Interviewer: The target is a Pseudomonadota alanine racemase N-terminal domain-containing protein, possibly just one domain of it: MELFQVIHSVDRPKVAQTIARLAQEMGHCPEVFLQINTGEEPQKAGVMPSEADAFVAEARALDLPLRGLMCIPPVEEEPSLHFALLAKIAERNGLSGLSMGMSGDFESAIALGATHIRVGSAIFGERAYG

The starting nanobody is: QVQLAETGGGLVQPGGARTLSCAASESILFMGFVGWYRQAPGKPRELVAEIYRHGSKIYGDSLKGRFTISRDNAANTVNLQMNNLAPEDTALYYCNALVGIGRRPGFYWGQGTQVTVSS

Structure prediction before any mutation:
Amino acid sequence: MELFQVIHSVDRPKVAQTIARLAQEMGHCPEVFLQINTGEEPQKAGVMPSEADAFVAEARALDLPLRGLMCIPPVEEEPSLHFALLAKIAERNGLSGLSMGMSGDFESAIALGATHIRVGSAIFGERAYG
Amino acid sequence: QVQLAETGGGLVQPGGARTLSCAASESILFMGFVGWYRQAPGKPRELVAEIYRHGSKIYGDSLKGRFTISRDNAANTVNLQMNNLAPEDTALYYCNALVGIGRRPGFYWGQGTQVTVSS
């Protein structure tokens, strides 16, 4: 039986560093998604799009099992633009995982390449929502 | 349907400066990003700079602060100020943008403008 565990809210370098330290102590690490603040909202989680490439490089230097990128678009903005931006940043960094889309916009997210969606606190992979 | 038009290319002496301008047929204020890429002969296209909707910016690795990207909202252009140009900066420079049209975002490219730095 296989247990699947994924961390979808690695939103800053300090969190990535803490996960890496704990993974060394535990001898294993779940897959991680780095959160990108595609809306550029100063009070929201995630690194700015301009910082994304450096954040990916740091996660790799920490030997984290990096699966991809995650975003939560601003409530009042059209989410598809943010999904396309996330996909572009992921592609530029050689990442295939896209954790984007929630109850209200998951169909748009899937059409734009989402591999994981969020419903409440639950995460659904590409075969779970297909 | 979205049109991007680059201007400002041409022949430049080493050490010189030049400003490239990308004029858009749609408002740049709501684009996900507008950016500049370049392609030198025999090389892959590479990132020069991008400016995201709310003003954050990224630059290509080899540019070392010689280039600055900015928006001119009144002119609806995104500009690339290039300083201290060298022969390795010779390339075709392209404007690129992420534009939302309804619920169908798209990536658009201009035709490019040639910058040639002669020795």

Designer: Every structure and binding outcome here is predicted from a modelled interface, not measured.

Interviewer: The first step changes the binder's CDR3: G to R at position 102 and F to V at position 107. What happens?

Designer: G102 grazes target E78 and S80, while F107 rests on target A84 and K88. The pair is a predicted loss. Neither replacement holds a contact; the missing aromatic ring may matter, but the two effects aren't separated.

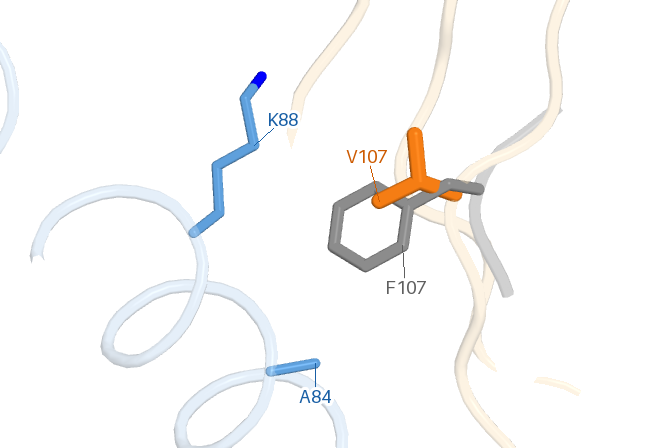
F to V at position 107, with the old side chain gray, the new one orange, and target A84 and K88 blue. In every panel, a dashed line is a polar contact in that particular model; only those that persist from model to model count as bonds in the text.

Interviewer: What about E to N at position 50 with H to F at position 54, in CDR2?

Designer: E50 forms salt bridges with target K88 and R92; H54 touches target E40 and makes a backbone hydrogen bond there. The modelled interaction gets much weaker. No reliable pose emerges, so lost charge pairing is only a possible cause.

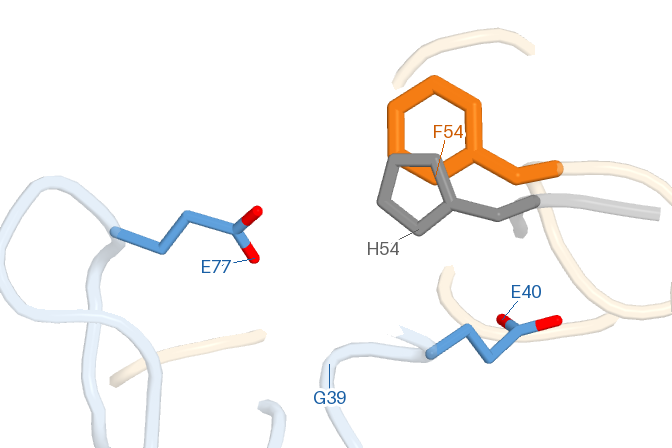
H to F at position 54, overlaid on the baseline pose near target G39, E40 and E77.

Interviewer: And M to F at position 31 with F to M at position 33, in CDR1?

Designer: M31 has no stable contact, and F33 lies against target L85 and K88. This is a predicted gain and becomes the baseline. F31 holds no contact either, M33 keeps only K88, and binder H54 now touches target E77. These contacts don't clearly explain the gain or credit either mutation.

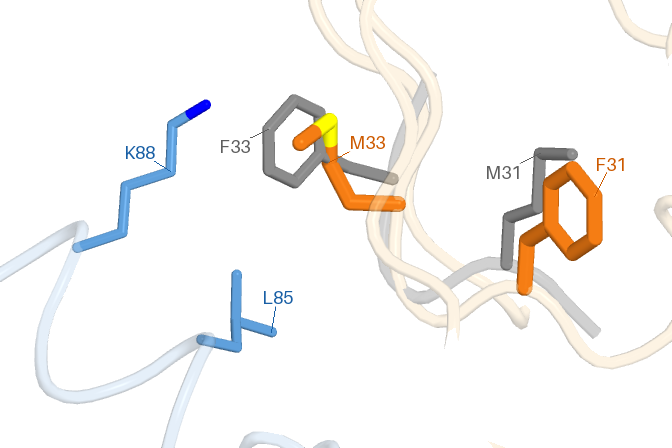
M to F at position 31 and F to M at position 33, with target L85 and K88.

Interviewer: How does K to D at position 57 fare?

Designer: K57, in CDR2, only brushes target S50. The mutation is predicted to be harmless, and the baseline stays. Aspartate is equally peripheral, which probably explains why reversing the charge matters little.

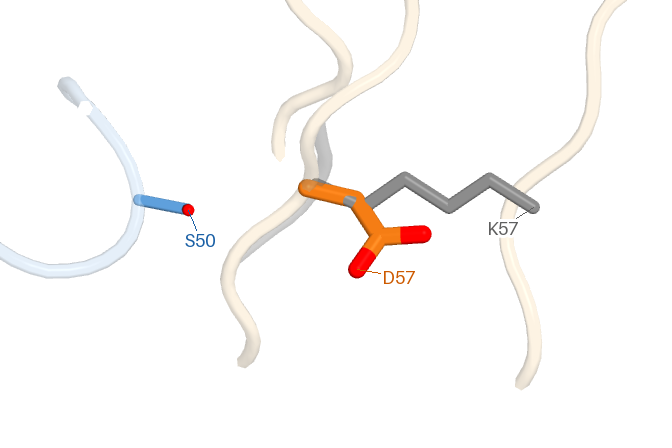
K to D at position 57, beside target S50.

Interviewer: Next door, I to N at position 58?

Designer: I58 leans on target S50. The modelled interaction gets stronger, so this mutation is carried forward. N58 keeps that contact and hydrogen-bonds to target D53; an amide plausibly suits this polar patch of helix better than a hydrocarbon does.

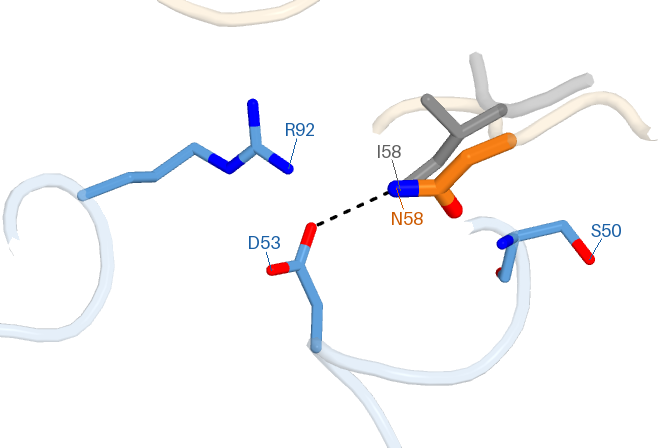
I to N at position 58, with target S50, D53 and R92.

Interviewer: What does R to K at position 103 do?

Designer: R103, in CDR3, sits against target E78. The prediction is essentially unchanged, so arginine stays. Lysine keeps that contact and adds a backbone hydrogen bond to target S80. Either long, positive side chain seems to serve.

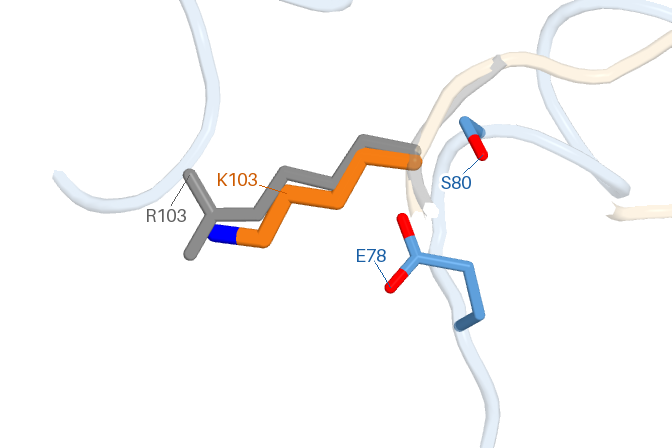
R to K at position 103, with target E78 and S80.

Interviewer: And E to L at position 50?

Designer: In this baseline, E50 pairs with target R92. The result is a large predicted loss, with no trustworthy pose. Since this mutation comes alone, it suggests that the carboxylate matters: leucine cannot balance the target's positive charge.

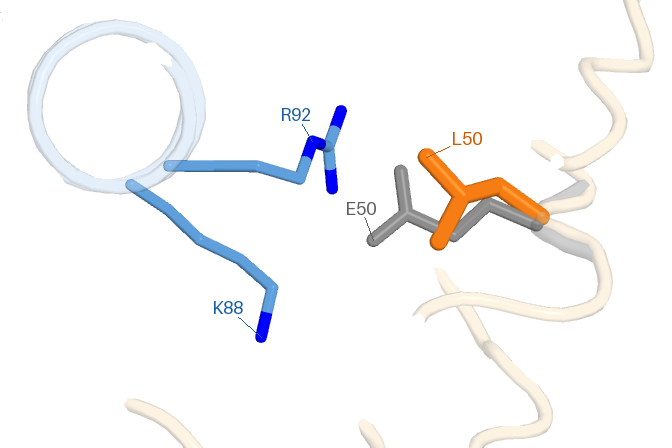
E to L at position 50, overlaid on the baseline pose near target K88 and R92.

Interviewer: How about R to K at position 53?

Designer: R53, in CDR2, makes a salt bridge with target E77 and a backbone hydrogen bond to target E40. The swap is predicted to be harmless but isn't kept. Lysine retains only the backbone bond, so that salt bridge appears dispensable.

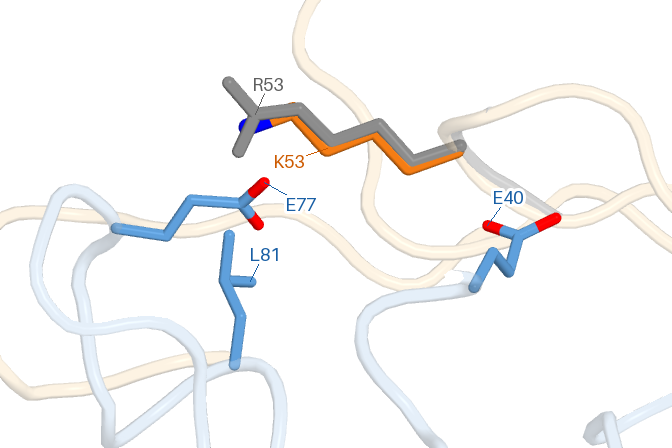
R to K at position 53, with target E40, E77 and L81.

Interviewer: Take G to N at position 32 together with G to P at position 55.

Designer: G32, in CDR1, skims target L85; G55, in CDR2, makes a backbone hydrogen bond to target E40. The combination is predicted to be harmful. N32 reaches target L81, but P55 loses contact and binder Y52 leaves target L85. Proline lacks a backbone NH and may distort the loop, though this step doesn't isolate it.

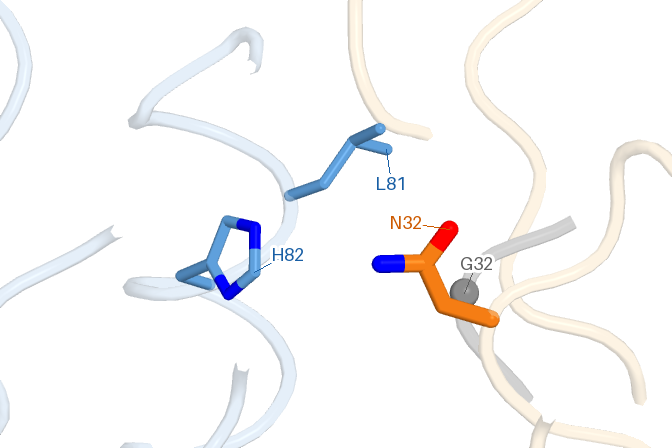
G to N at position 32, with target L81 and H82.

Interviewer: What comes of S to W at position 56?

Designer: S56, in CDR2, hydrogen-bonds to target E40 through both backbone and side chain. The modelled interaction gets weaker. Tryptophan lies against target E40 and M48 without those bonds, and binder H54 loses target E77. Its bulk probably disturbs a close polar fit.

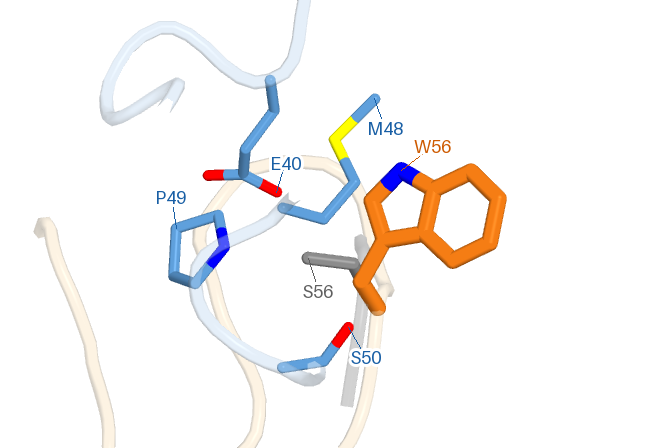
S to W at position 56, with target E40, M48, P49 and S50.

Interviewer: And H to R at position 54 with G to N at position 102?

Designer: H54 touches and hydrogen-bonds to target E40 and E77, while G102 grazes target E78. There is no predicted gain or loss, so the baseline stands. R54 keeps E40, forms a salt bridge with E77 and bonds to the backbone of target G39. N102 has no lasting contact.

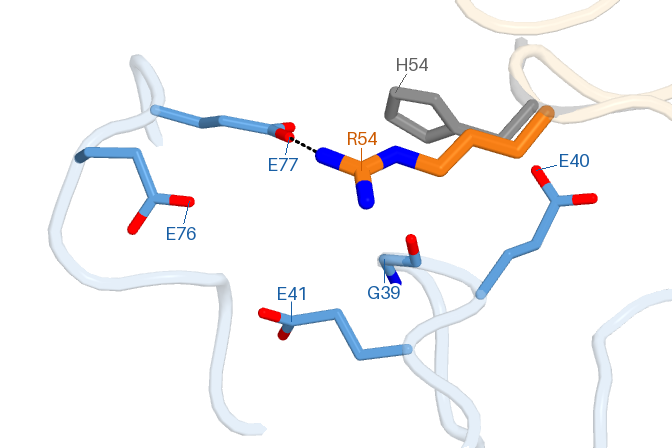
H to R at position 54, with target G39, E40 and E77.

Interviewer: What about G to R at position 55 with S to D at position 56?

Designer: Both original residues hydrogen-bond to target E40. The pair is predicted to be harmless and isn't adopted. Both backbone bonds survive, and D56 adds hydrogen bonds to target S50, while binder N58 loses its bond to target D53. These shifts may cancel out.

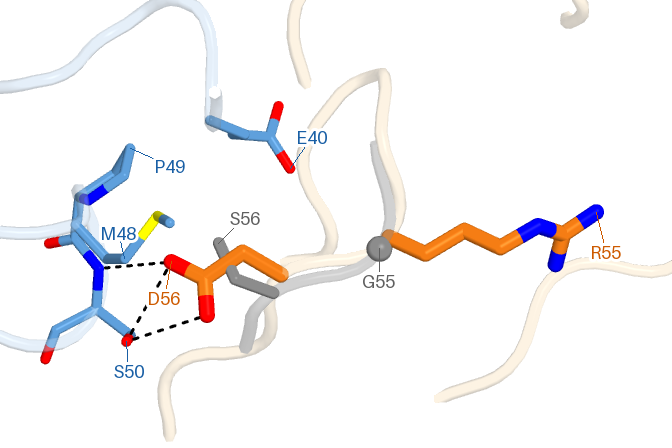
G to R at position 55 and S to D at position 56, with target E40, M48, P49 and S50.

Interviewer: How does H to R at position 54 do alone?

Designer: H54 again starts against target E40 and E77. The modelled interaction holds level, and histidine stays. Arginine keeps the backbone bond and forms the E77 salt bridge, but binder R53 loses its packing there, perhaps offsetting any benefit.

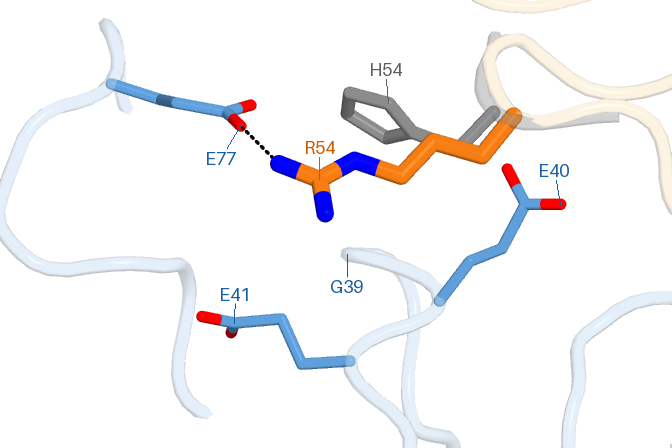
H to R at position 54, with target G39, E40, E41 and E77.

Interviewer: And Y to R at position 52?

Designer: Y52, in CDR2, nestles against target P49, S50 and L85. This is predicted to be very harmful. There is no dependable pose to inspect, but a flexible, charged side chain is probably a poor substitute for a ring on this largely nonpolar patch.

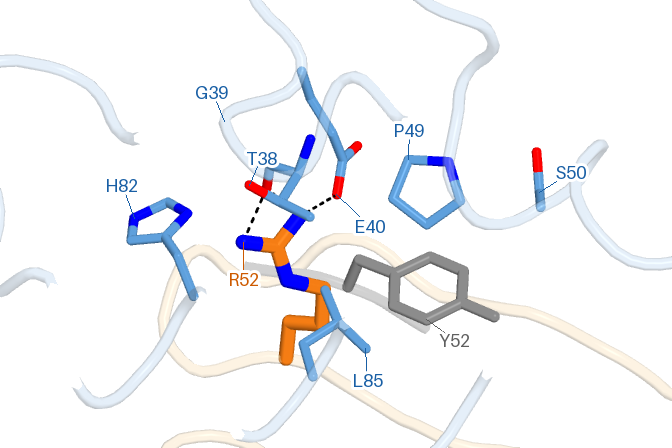
Y to R at position 52, overlaid on the baseline pose near target P49, S50 and L85.

Interviewer: What about K to T at position 57?

Designer: K57 hardly reaches target S50. Predicted binding is about the same, leaving the baseline in place. Threonine makes the same glancing contact, again suggesting that this side chain contributes little.

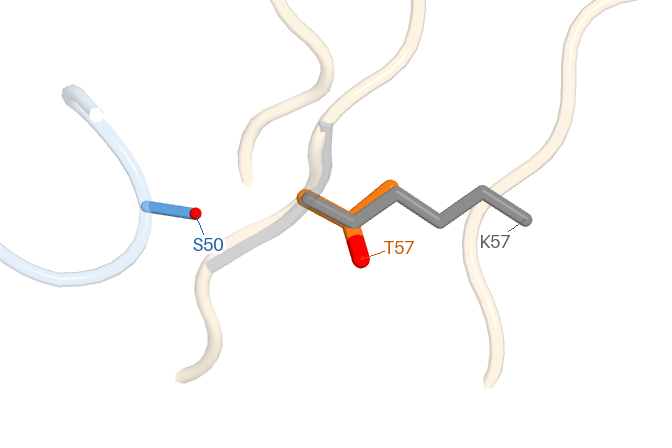
K to T at position 57, beside target S50.

Interviewer: Consider Y to F at position 52 with R to I at position 53.

Designer: Y52 covers target P49, S50 and L85, and R53 engages target E40 and E77. Together they give a predicted loss. F52 keeps the packing, while I53 keeps only the backbone bond. Target D53 loses its bond with binder N58 and sits near binder E50, a like charge. That repulsion may contribute, since lysine at position 53 also drops the salt bridge without penalty. Neither mutation can be blamed alone.

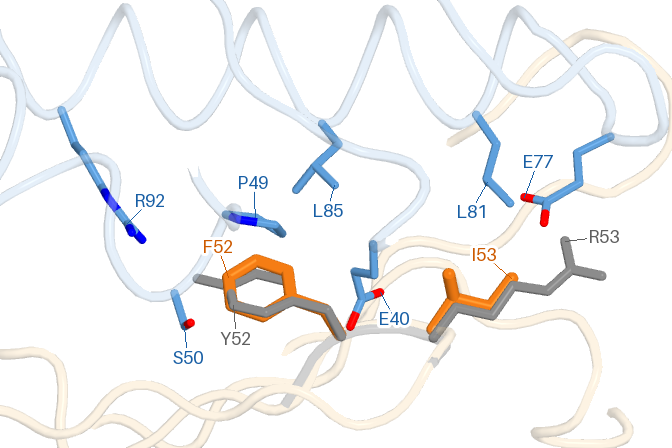
Y to F at position 52 and R to I at position 53, with target E40, P49, S50, E77 and L85.

Interviewer: And L to F at position 98?

Designer: L98, in CDR3, fits against L81, A84 and L85 on a target helix. The modelled interaction gets far weaker, and no credible pose remains. The larger, rigid ring probably doesn't fit, despite being hydrophobic too.

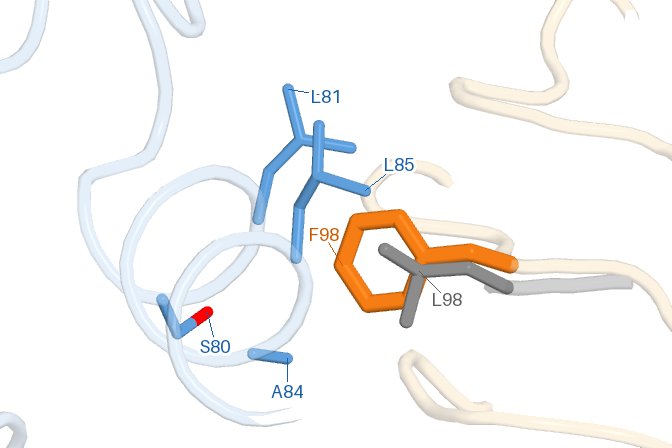
L to F at position 98, overlaid on the baseline pose near target S80, L81, A84 and L85.

Interviewer: Which design comes out best overall?

Designer: The one carrying M to F at position 31, F to M at position 33 and I to N at position 58. It shows a large predicted gain over the start, with moderate confidence in its interface: QVQLAETGGGLVQPGGARTLSCAASESILFFGMVGWYRQAPGKPRELVAEIYRHGSKNYGDSLKGRFTISRDNAANTVNLQMNNLAPEDTALYYCNALVGIGRRPGFYWGQGTQVTVSS

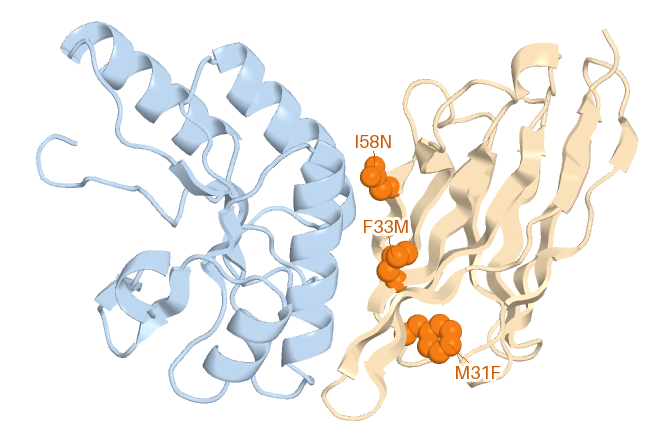
The final complex, with the target pale blue, the binder pale orange and the mutated side chains as orange spheres.

Interviewer: So what does this target want from a binder?

Designer: The predictions favor an acidic residue at binder position 50 facing target R92, an aromatic ring at 52 over target P49, S50 and L85, and a leucine-sized hydrophobe at 98 against target L81, A84 and L85. They also favor asparagine at 58 near target D53, and binder F31 and M33 as a pair. Keeping binder F107 looks prudent, though it is never changed alone.

Binder positions 53 to 56 tolerate several polar or charged replacements that preserve the backbone hydrogen bonds to target E40, while 57 and 103 accept the swaps tried without gain. The predictions argue against removing the charge at 50, arginine at 52, and bulky rings at 56 or 98. More tentatively, since they appear only in paired mutations, they disfavor proline at 55 and isoleucine at 53.